# Side-chain swaps in a minibinder against a DUF6455 protein

Target, a DUF6455 domain-containing protein from Rhodobacterales: MKPLGDRKQHYWLVKQMAKATGADVVGAHASGRLAQSDWANLVQTCRECDWSEGCQRWLHTNPKASDAPASCPNCDRFAALQAV

Starting binder, 87 residues: NLAYHELSDEEKQAIDNALKEIQAEFSDDEIAAAGRGSRRLMRRIERKGRRLMKRMSPDVAAEFYLDLMAMIEAFGALAAMDERRNQ

Co-folded model of the target and the binder:
Amino acid sequence: MKPLGDRKQHYWLVKQMAKATGADVVGAHASGRLAQSDWANLVQTCRECDWSEGCQRWLHTNPKASDAPASCPNCDRFAALQAV
Amino acid sequence: NLAYHELSDEEKQAIDNALKEIQAEFSDDEIAAAGRGSRRLMRRIERKGRRLMKRMSPDVAAEFYLDLMAMIEAFGALAAMDERRNQ
């Protein structure tokens, strides 16, 4: 059984990926479009990811991108949350 | 008055930096305990947050507070999920 990733570390990976891809997670949560359980599920999914070191390298070289990479387990969710 | 998406990159970074100061003072488990209903830890975290808010404009402070509450609630939910996995 694989140990889960650190809560603080993965919280920030989610926020960084959202920022890089233009996904407005904070605004969606504030407006009620993203429930608290959905916010926590984004982070939990990230904690279960096998690609976290790759994610950090990708974010370092891609401060802005049109989409999260397919290796990110939240990529479809970030695409759905993209701000106009 | 301003919504989060209207904040500048610098203002958004100021919010993130303040959240990191909270995380530096309180452990993951302390933040989670506040999110799970510990009034004592919630008051302690809110007191730190209010000190940080004094260094912000009202619009930035309002969005920081919303983001802080969202973080606390998420950590509480994550801790509850972890307990259910271990049952």

The site is mostly helical. The target offers positive charges at Arg7, Lys8, Lys15, Lys19 and Arg47, aromatic rings at Tyr11, Trp12 and Trp39, and small nonpolar side chains at Val26, Ala40 and Val43. The starting binder meets this surface with helices 1, 2 and 4.

All structures and binding outcomes here are computed, with nothing measured in the lab. Every swap is in the binder, and target residues are marked as such. Each variant is built on the best design so far and compared with it, and its swaps carry forward only where stated.

## The face of helix 4

What does Asp67→Trp + Ala77→Val + Asp82→Glu do in helix 4?

Prediction: The variant ranks worse. Trp67 lies against target Lys15, Val26 and Trp39 but gives up aspartate's salt bridge to that lysine. Val77 sits more closely against target Ala40, and Glu82 preserves the bridges to target Arg7 and Arg47. The lost charge pair may outweigh the added packing, though no swap is isolated.

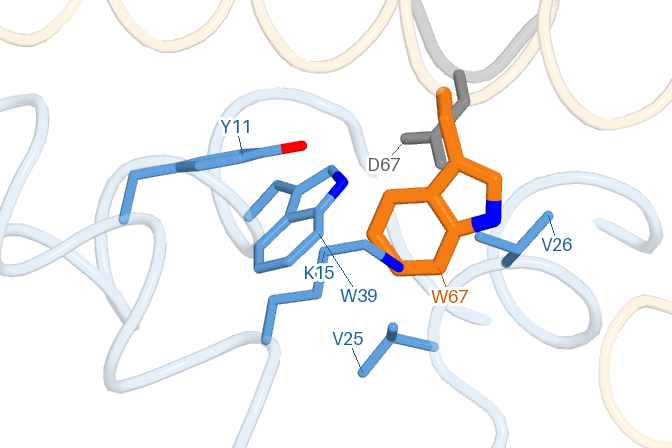
Asp67→Trp near target Lys15, Val26 and Trp39, with the old side chain gray, the new one orange and target residues blue. The close-ups each come from a single predicted structure, whose polar contacts are dashed; the description keeps to bonds found in a majority of the models.

How does Phe26→Gln + Ala74→Trp + Met81→Glu fare?

Prediction: It scores below the starting design. In helix 4, Trp74 reaches target Tyr11 and Trp39, while Glu81 loses most of methionine's contact with target Ala40 and Gln44. Loop residue 26 loses its backbone hydrogen bond to target Lys8, and binder Asp28 no longer pairs with that lysine. These losses plausibly cost more than the new ring supplies.

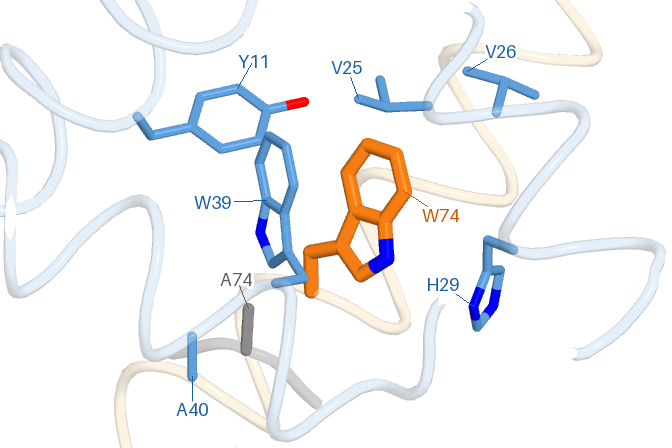
Ala74→Trp with target Tyr11, Trp39 and Ala40.

What happens with Ala70→Tyr alone?

Prediction: The ranking is about the same. Alanine touches target His29. Tyrosine also covers target Val26 and Ala30, and its backbone hydrogen-bonds to target Trp39. Binder Asp67 meanwhile loses contact with target Val26. There seems to be room for a ring here, but little reward for it.

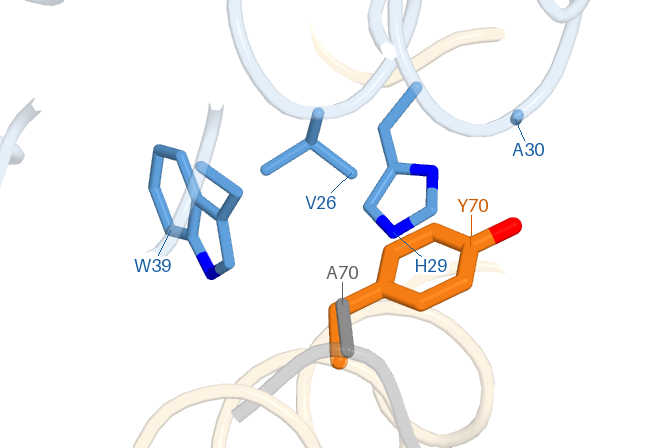
Ala70→Tyr among target Val26, His29, Ala30 and Trp39.

What follows from Asp28→Lys + Glu73→Leu + Asp82→Tyr, in helices 2 and 4?

Prediction: This is expected to be a far weaker binder. Its placement on the target is too uncertain to read new contacts. Beforehand, Asp28 pairs with target Lys8, Glu73 touches target Gln36, and Asp82 pairs with target Arg7 and Arg47. Removing acids from this basic patch while adding a lysine is a likely cause.

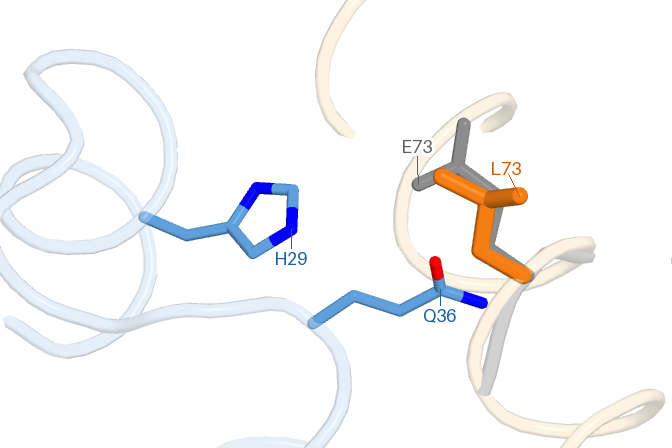
Glu73→Leu near target His29 and Gln36, with the variant overlaid on the earlier design's pose.

Does Arg85→Tyr, near the end of helix 4, make a difference?

Prediction: Predicted binding is essentially unchanged. Arginine rests on target Leu4 and forms a salt bridge with target Glu48, whereas tyrosine finds no lasting partner. That bridge apparently contributes little, as is common for charge pairs exposed to water.

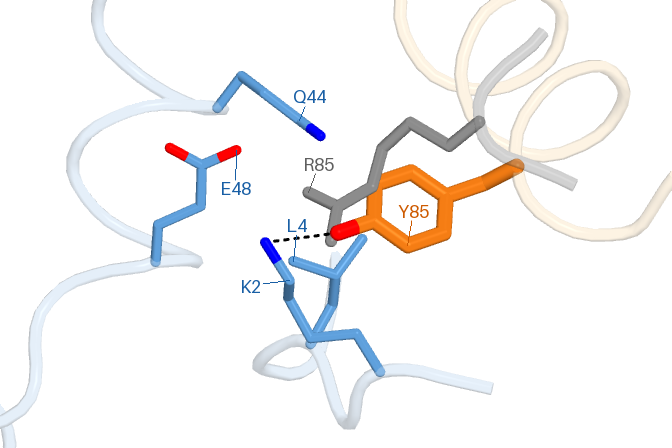
Arg85→Tyr with target Leu4, Gln44 and Glu48.

What about Glu63→Asn, earlier in the same helix?

Prediction: It ranks far better and becomes the best design so far, so Asn63 carries forward. Neither side chain touches the target consistently, and binder Glu73 loses its backbone hydrogen bond to target Gln36. The swap removes a negative charge, but the contacts do not explain the gain.

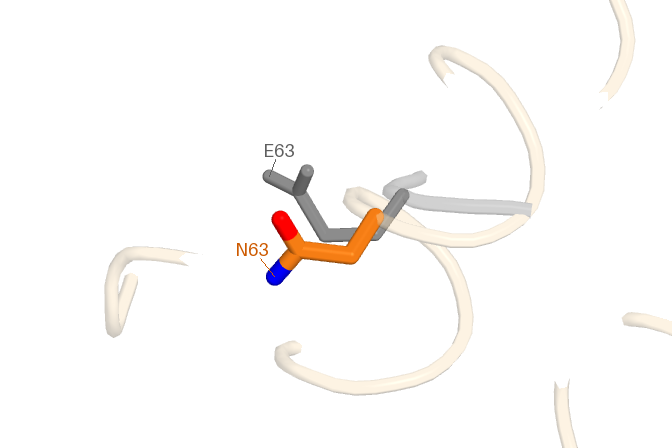
Glu63→Asn, with no target residue near enough to draw.

## The N-terminal loop and helix 4

How does Tyr4→Phe + Asp67→Gln compare?

Prediction: The predicted effect is negative. In the N-terminal loop, Phe4 keeps tyrosine's contact with target Val26. Gln67 replaces the salt bridge to target Lys15 with a hydrogen bond, and binder Asp9 loses its bridge to target Lys64. Reduced charge pairing could be responsible, although the missing tyrosine hydroxyl may also matter.

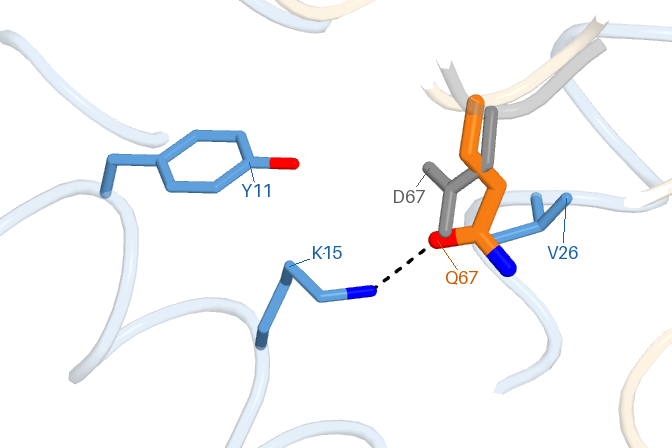
Asp67→Gln beside target Tyr11, Lys15 and Val26.

What does Leu78→Tyr do in helix 4?

Prediction: Predicted binding is weaker. Leucine nestles among target Arg7, Ala40, Val43 and Gln44. Tyrosine adds a hydrogen bond to the backbone of target Ala40 but loses target Gln44. Farther away, binder His5 parts from target Asp24, and binder Asp16 from target Lys19. The larger ring may shift how the whole binder sits.

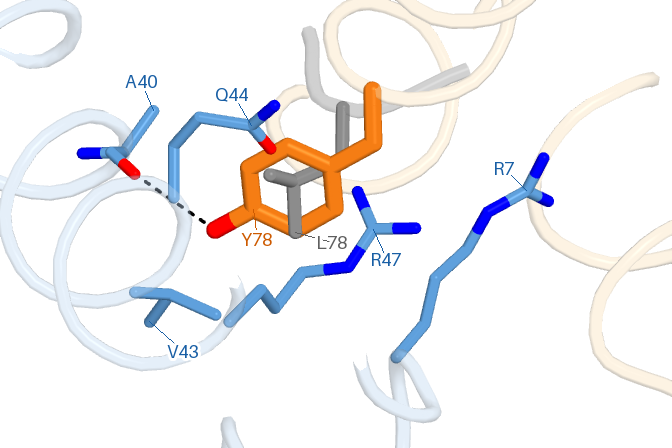
Leu78→Tyr among target Arg7, Ala40, Val43 and Gln44.

Where does Lys20→Leu + Glu73→Asp rank?

Prediction: It scores above the best design so far, and both swaps carry forward. In helix 1, Leu20 lies on target Trp12 as lysine does. The shorter Asp73 keeps the hydrogen bonds to target His29 and Gln36 and now also packs against that histidine. Binder Leu66 gains target Ala30, and binder Ala70 and Ala74 engage target Trp39. A closer fit of helix 4 may outweigh losses elsewhere, including the bridge from binder Asp16 to target Lys15.

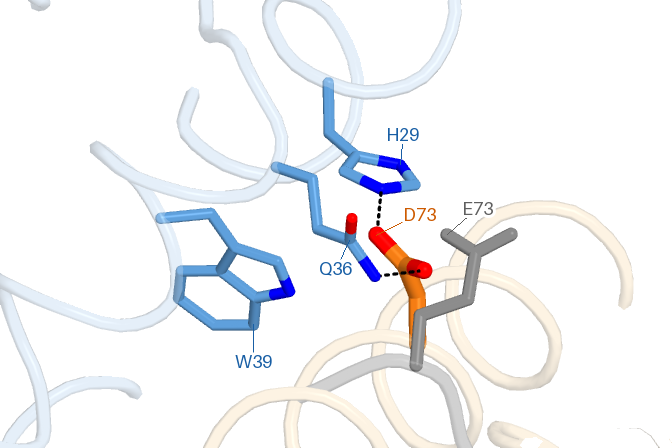
Glu73→Asp with target His29, Gln36 and Trp39.

What is the effect of Leu78→Lys?

Prediction: The variant ranks far worse. It has no reliable modelled position on the target, whereas leucine fits against target Arg7, Val43 and Gln44. Lysine would bring a positive charge to a partly nonpolar spot beside an arginine, which is probably costly.

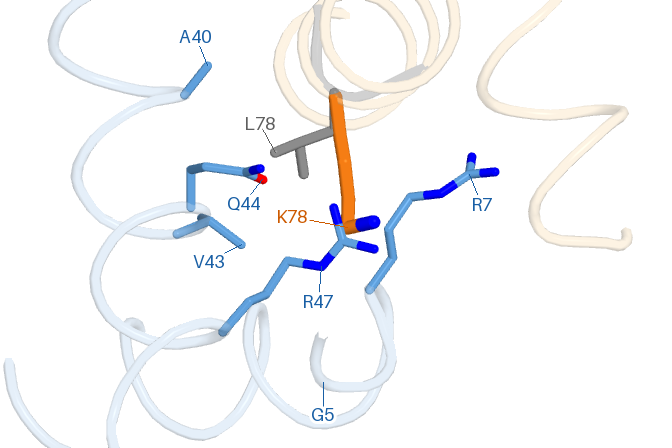
Leu78→Lys near target Arg7, Val43 and Arg47, with the variant overlaid on the earlier design's pose.

## Helices 1 and 4 together

What comes of Asp16→Ser + Ala79→Tyr + Met81→Tyr?

Prediction: The predicted effect is strongly negative. Ser16 in helix 1 still touches target Trp12 but cannot keep the salt bridge to target Lys19. In helix 4, Tyr79 only grazes target Arg7, as alanine does, and Tyr81 keeps target Gln44 but loses target Ala40. Lost charge pairing and poorly fitting rings are both possible causes.

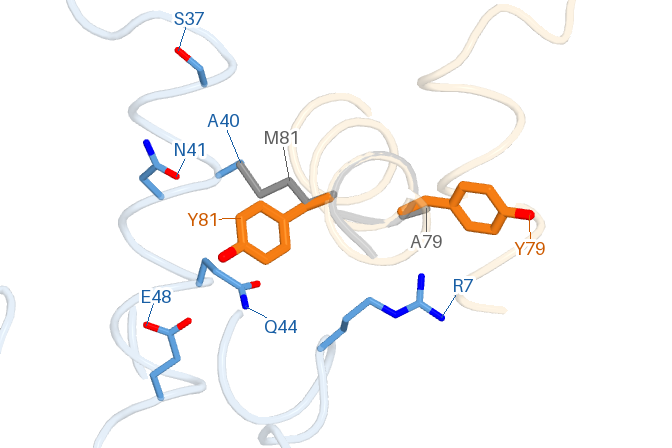
Met81→Tyr + Ala79→Tyr with target Arg7, Ala40 and Gln44.

How does Gln23→Phe + Phe75→Met + Ala77→Glu fare?

Prediction: It scores far below the best design so far. Phe23 in helix 1 adds contact with target Tyr11 but forfeits glutamine's hydrogen bond to target Trp12. Met75 trades target Tyr11 for target Arg7. Position 77 shifts from target Gln36 to target Ala40, and binder Asp73 loses its hydrogen bond to that glutamine. The missing hydrogen bonds, or an acid against a nonpolar surface, could account for the drop.

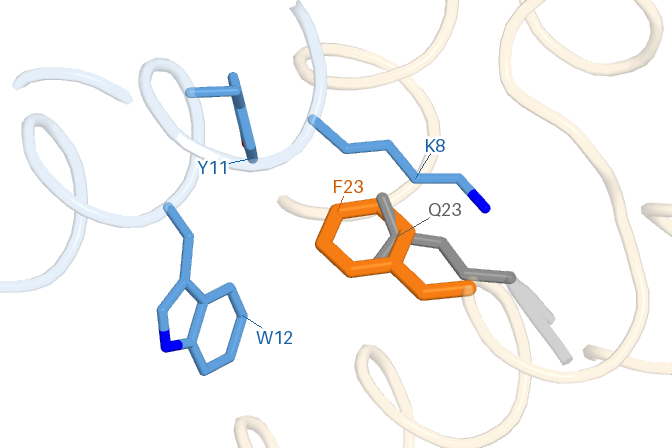
Gln23→Phe beside target Lys8, Tyr11 and Trp12.

What happens with Leu20→Lys + Asp73→Gly + Ala77→His?

Prediction: This is expected to be a stronger binder, and all three swaps carry forward. The restored Lys20 stays on target Trp12. Gly73 gives up aspartate's hydrogen bonds, while His77, a helical turn away, extends from target Gln36 to target Ser37 and Ala40. Binder Tyr4 regains target Val26, and binder Asp16 pairs with target Lys15 again. Moving bulk from position 73 to 77 may suit this surface, but the credit belongs to the set.

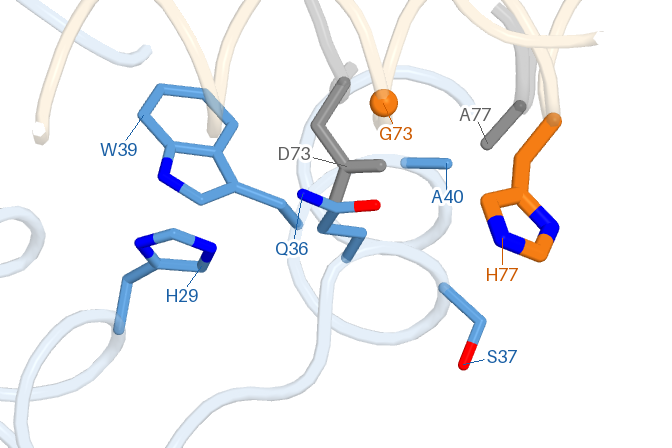
Ala77→His + Asp73→Gly with target His29, Gln36, Ser37 and Ala40.

## Around target Val26 and Arg7

What does Tyr4→Ala + Lys20→Asn do?

Prediction: Predicted binding is much weaker. Tyr4 in the N-terminal loop lies across target Asp24 and Val26, while alanine makes no lasting contact. Asn20 still touches target Trp12, so the missing ring is the likelier cause, though this pair alone cannot establish that.

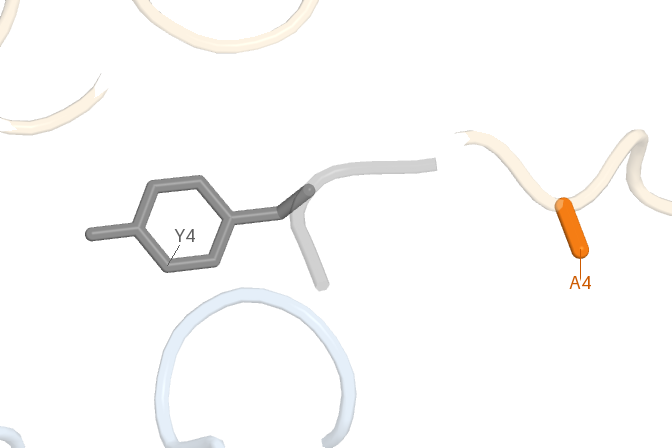
Tyr4→Ala, with the old binder overlaid on the new pose and no target residue near enough to draw.

Where does Lys20→Ala + Phe75→Ile + Ala79→Asp rank?

Prediction: It is roughly level with the best design so far. Ala20 hardly reaches target Trp12, and Ile75 loses most of phenylalanine's packing against target Arg7 and Tyr11. Asp79 forms a new salt bridge with target Arg7, and binder Asp28 switches to that arginine from target Lys8. Either the gains offset the losses or these positions are tolerant.

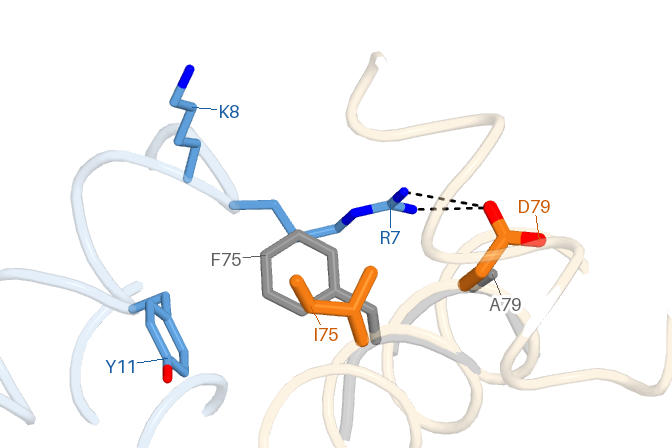
Phe75→Ile + Ala79→Asp near target Arg7, Lys8 and Tyr11.

What is the effect of Tyr4→Gln alone?

Prediction: It ranks far worse. Glutamine only brushes target Gly27, abandoning tyrosine's contacts with target Asp24 and Val26. New contacts from binder Gln23 and Phe75 to target Lys8 do not compensate. This swap isolates position 4 and suggests that a flexible polar side chain cannot replace the broad ring.

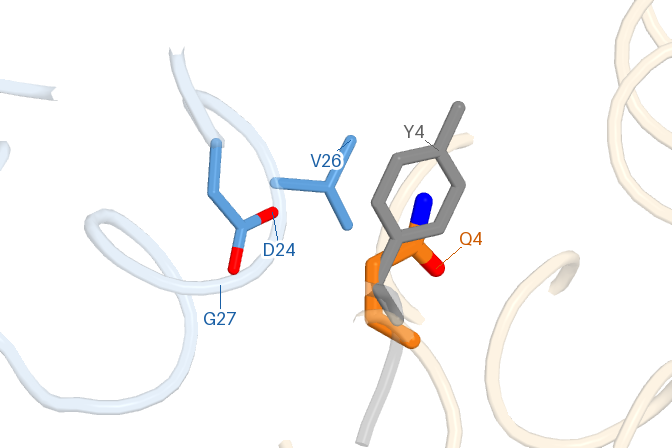
Tyr4→Gln with target Asp24, Val26 and Gly27.

How does Met42→Tyr + Leu66→Asp + Phe75→Met compare?

Prediction: The predicted effect is about neutral. Position 42, in helix 3, has no regular target partner before or after. Asp66 keeps leucine's contact with target Ala30 and adds hydrogen bonds to that residue's backbone and to target His29. Met75 covers target Arg7 and Tyr11 as phenylalanine does. Losses elsewhere, including the bridge from binder Asp28 to target Lys8, may cancel any gain.

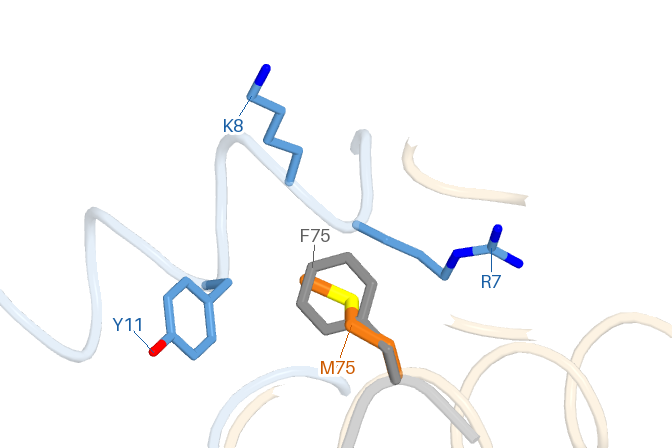
Phe75→Met beside target Arg7, Lys8 and Tyr11.

What follows from Ala32→Asp + Asp67→Ser?

Prediction: The variant scores below the best design so far. Asp32 in helix 2 turns a glancing contact with target Arg7 into a salt bridge. Ser67 loses the bridge to target Lys15 and most contact with target Val26, and binder Asp16 parts from target Lys19. Every variant replacing Asp67 ranks worse, which suggests its charge matters, although other swaps always accompany the change.

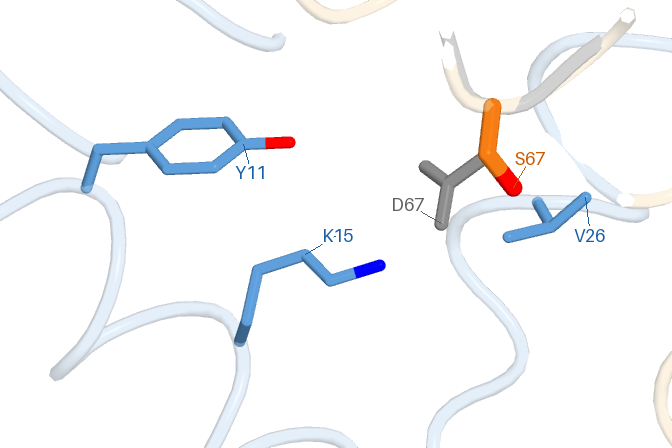
Asp67→Ser with target Tyr11, Lys15 and Val26.

## The whole interface

The best design overall: NLAYHELSDEEKQAIDNALKEIQAEFSDDEIAAAGRGSRRLMRRIERKGRRLMKRMSPDVAANFYLDLMAMIGAFGHLAAMDERRNQ

It differs from the start by Glu63→Asn + Glu73→Gly + Ala77→His, with position 20 back at lysine. It ranks far better than the starting design, and its interface is predicted with confidence.

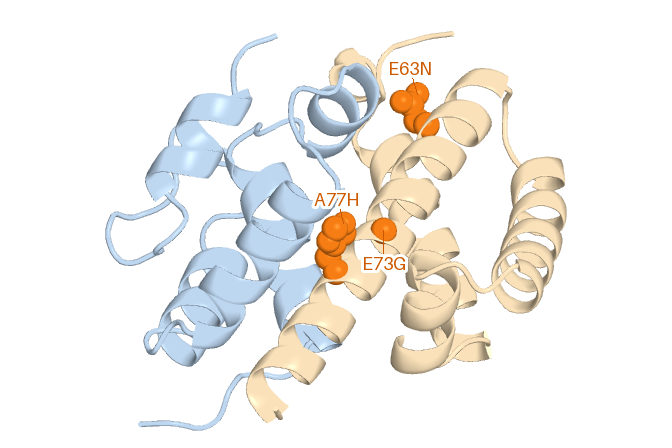
The final complex, with the target pale blue, the binder pale orange and side chains that differ from the start as orange spheres.

The predictions favor tyrosine at binder position 4, against target Asp24 and Val26, and leucine at 78, beside target Arg7 and Val43. They also favor asparagine over glutamate at 63, for reasons the contacts leave open. Single swaps support each of these preferences.

Combined swaps give less certain support to aspartates at 16, 28, 67 and 82, facing the target's lysines and arginines. They also point to a hydrogen-bonding Gln23 beside target Trp12, a flexible nonpolar Met81 on target Ala40, and Gly73 together with His77 near target Gln36. Binder positions 20, 66, 70, 75 and 85 appear more forgiving.

The predictions argue against a small or flexible polar residue at 4, a positive charge or large ring at 78, and removing acids that face the target's basic residues. Extra bulk or an extra contact is not enough by itself to improve predicted binding.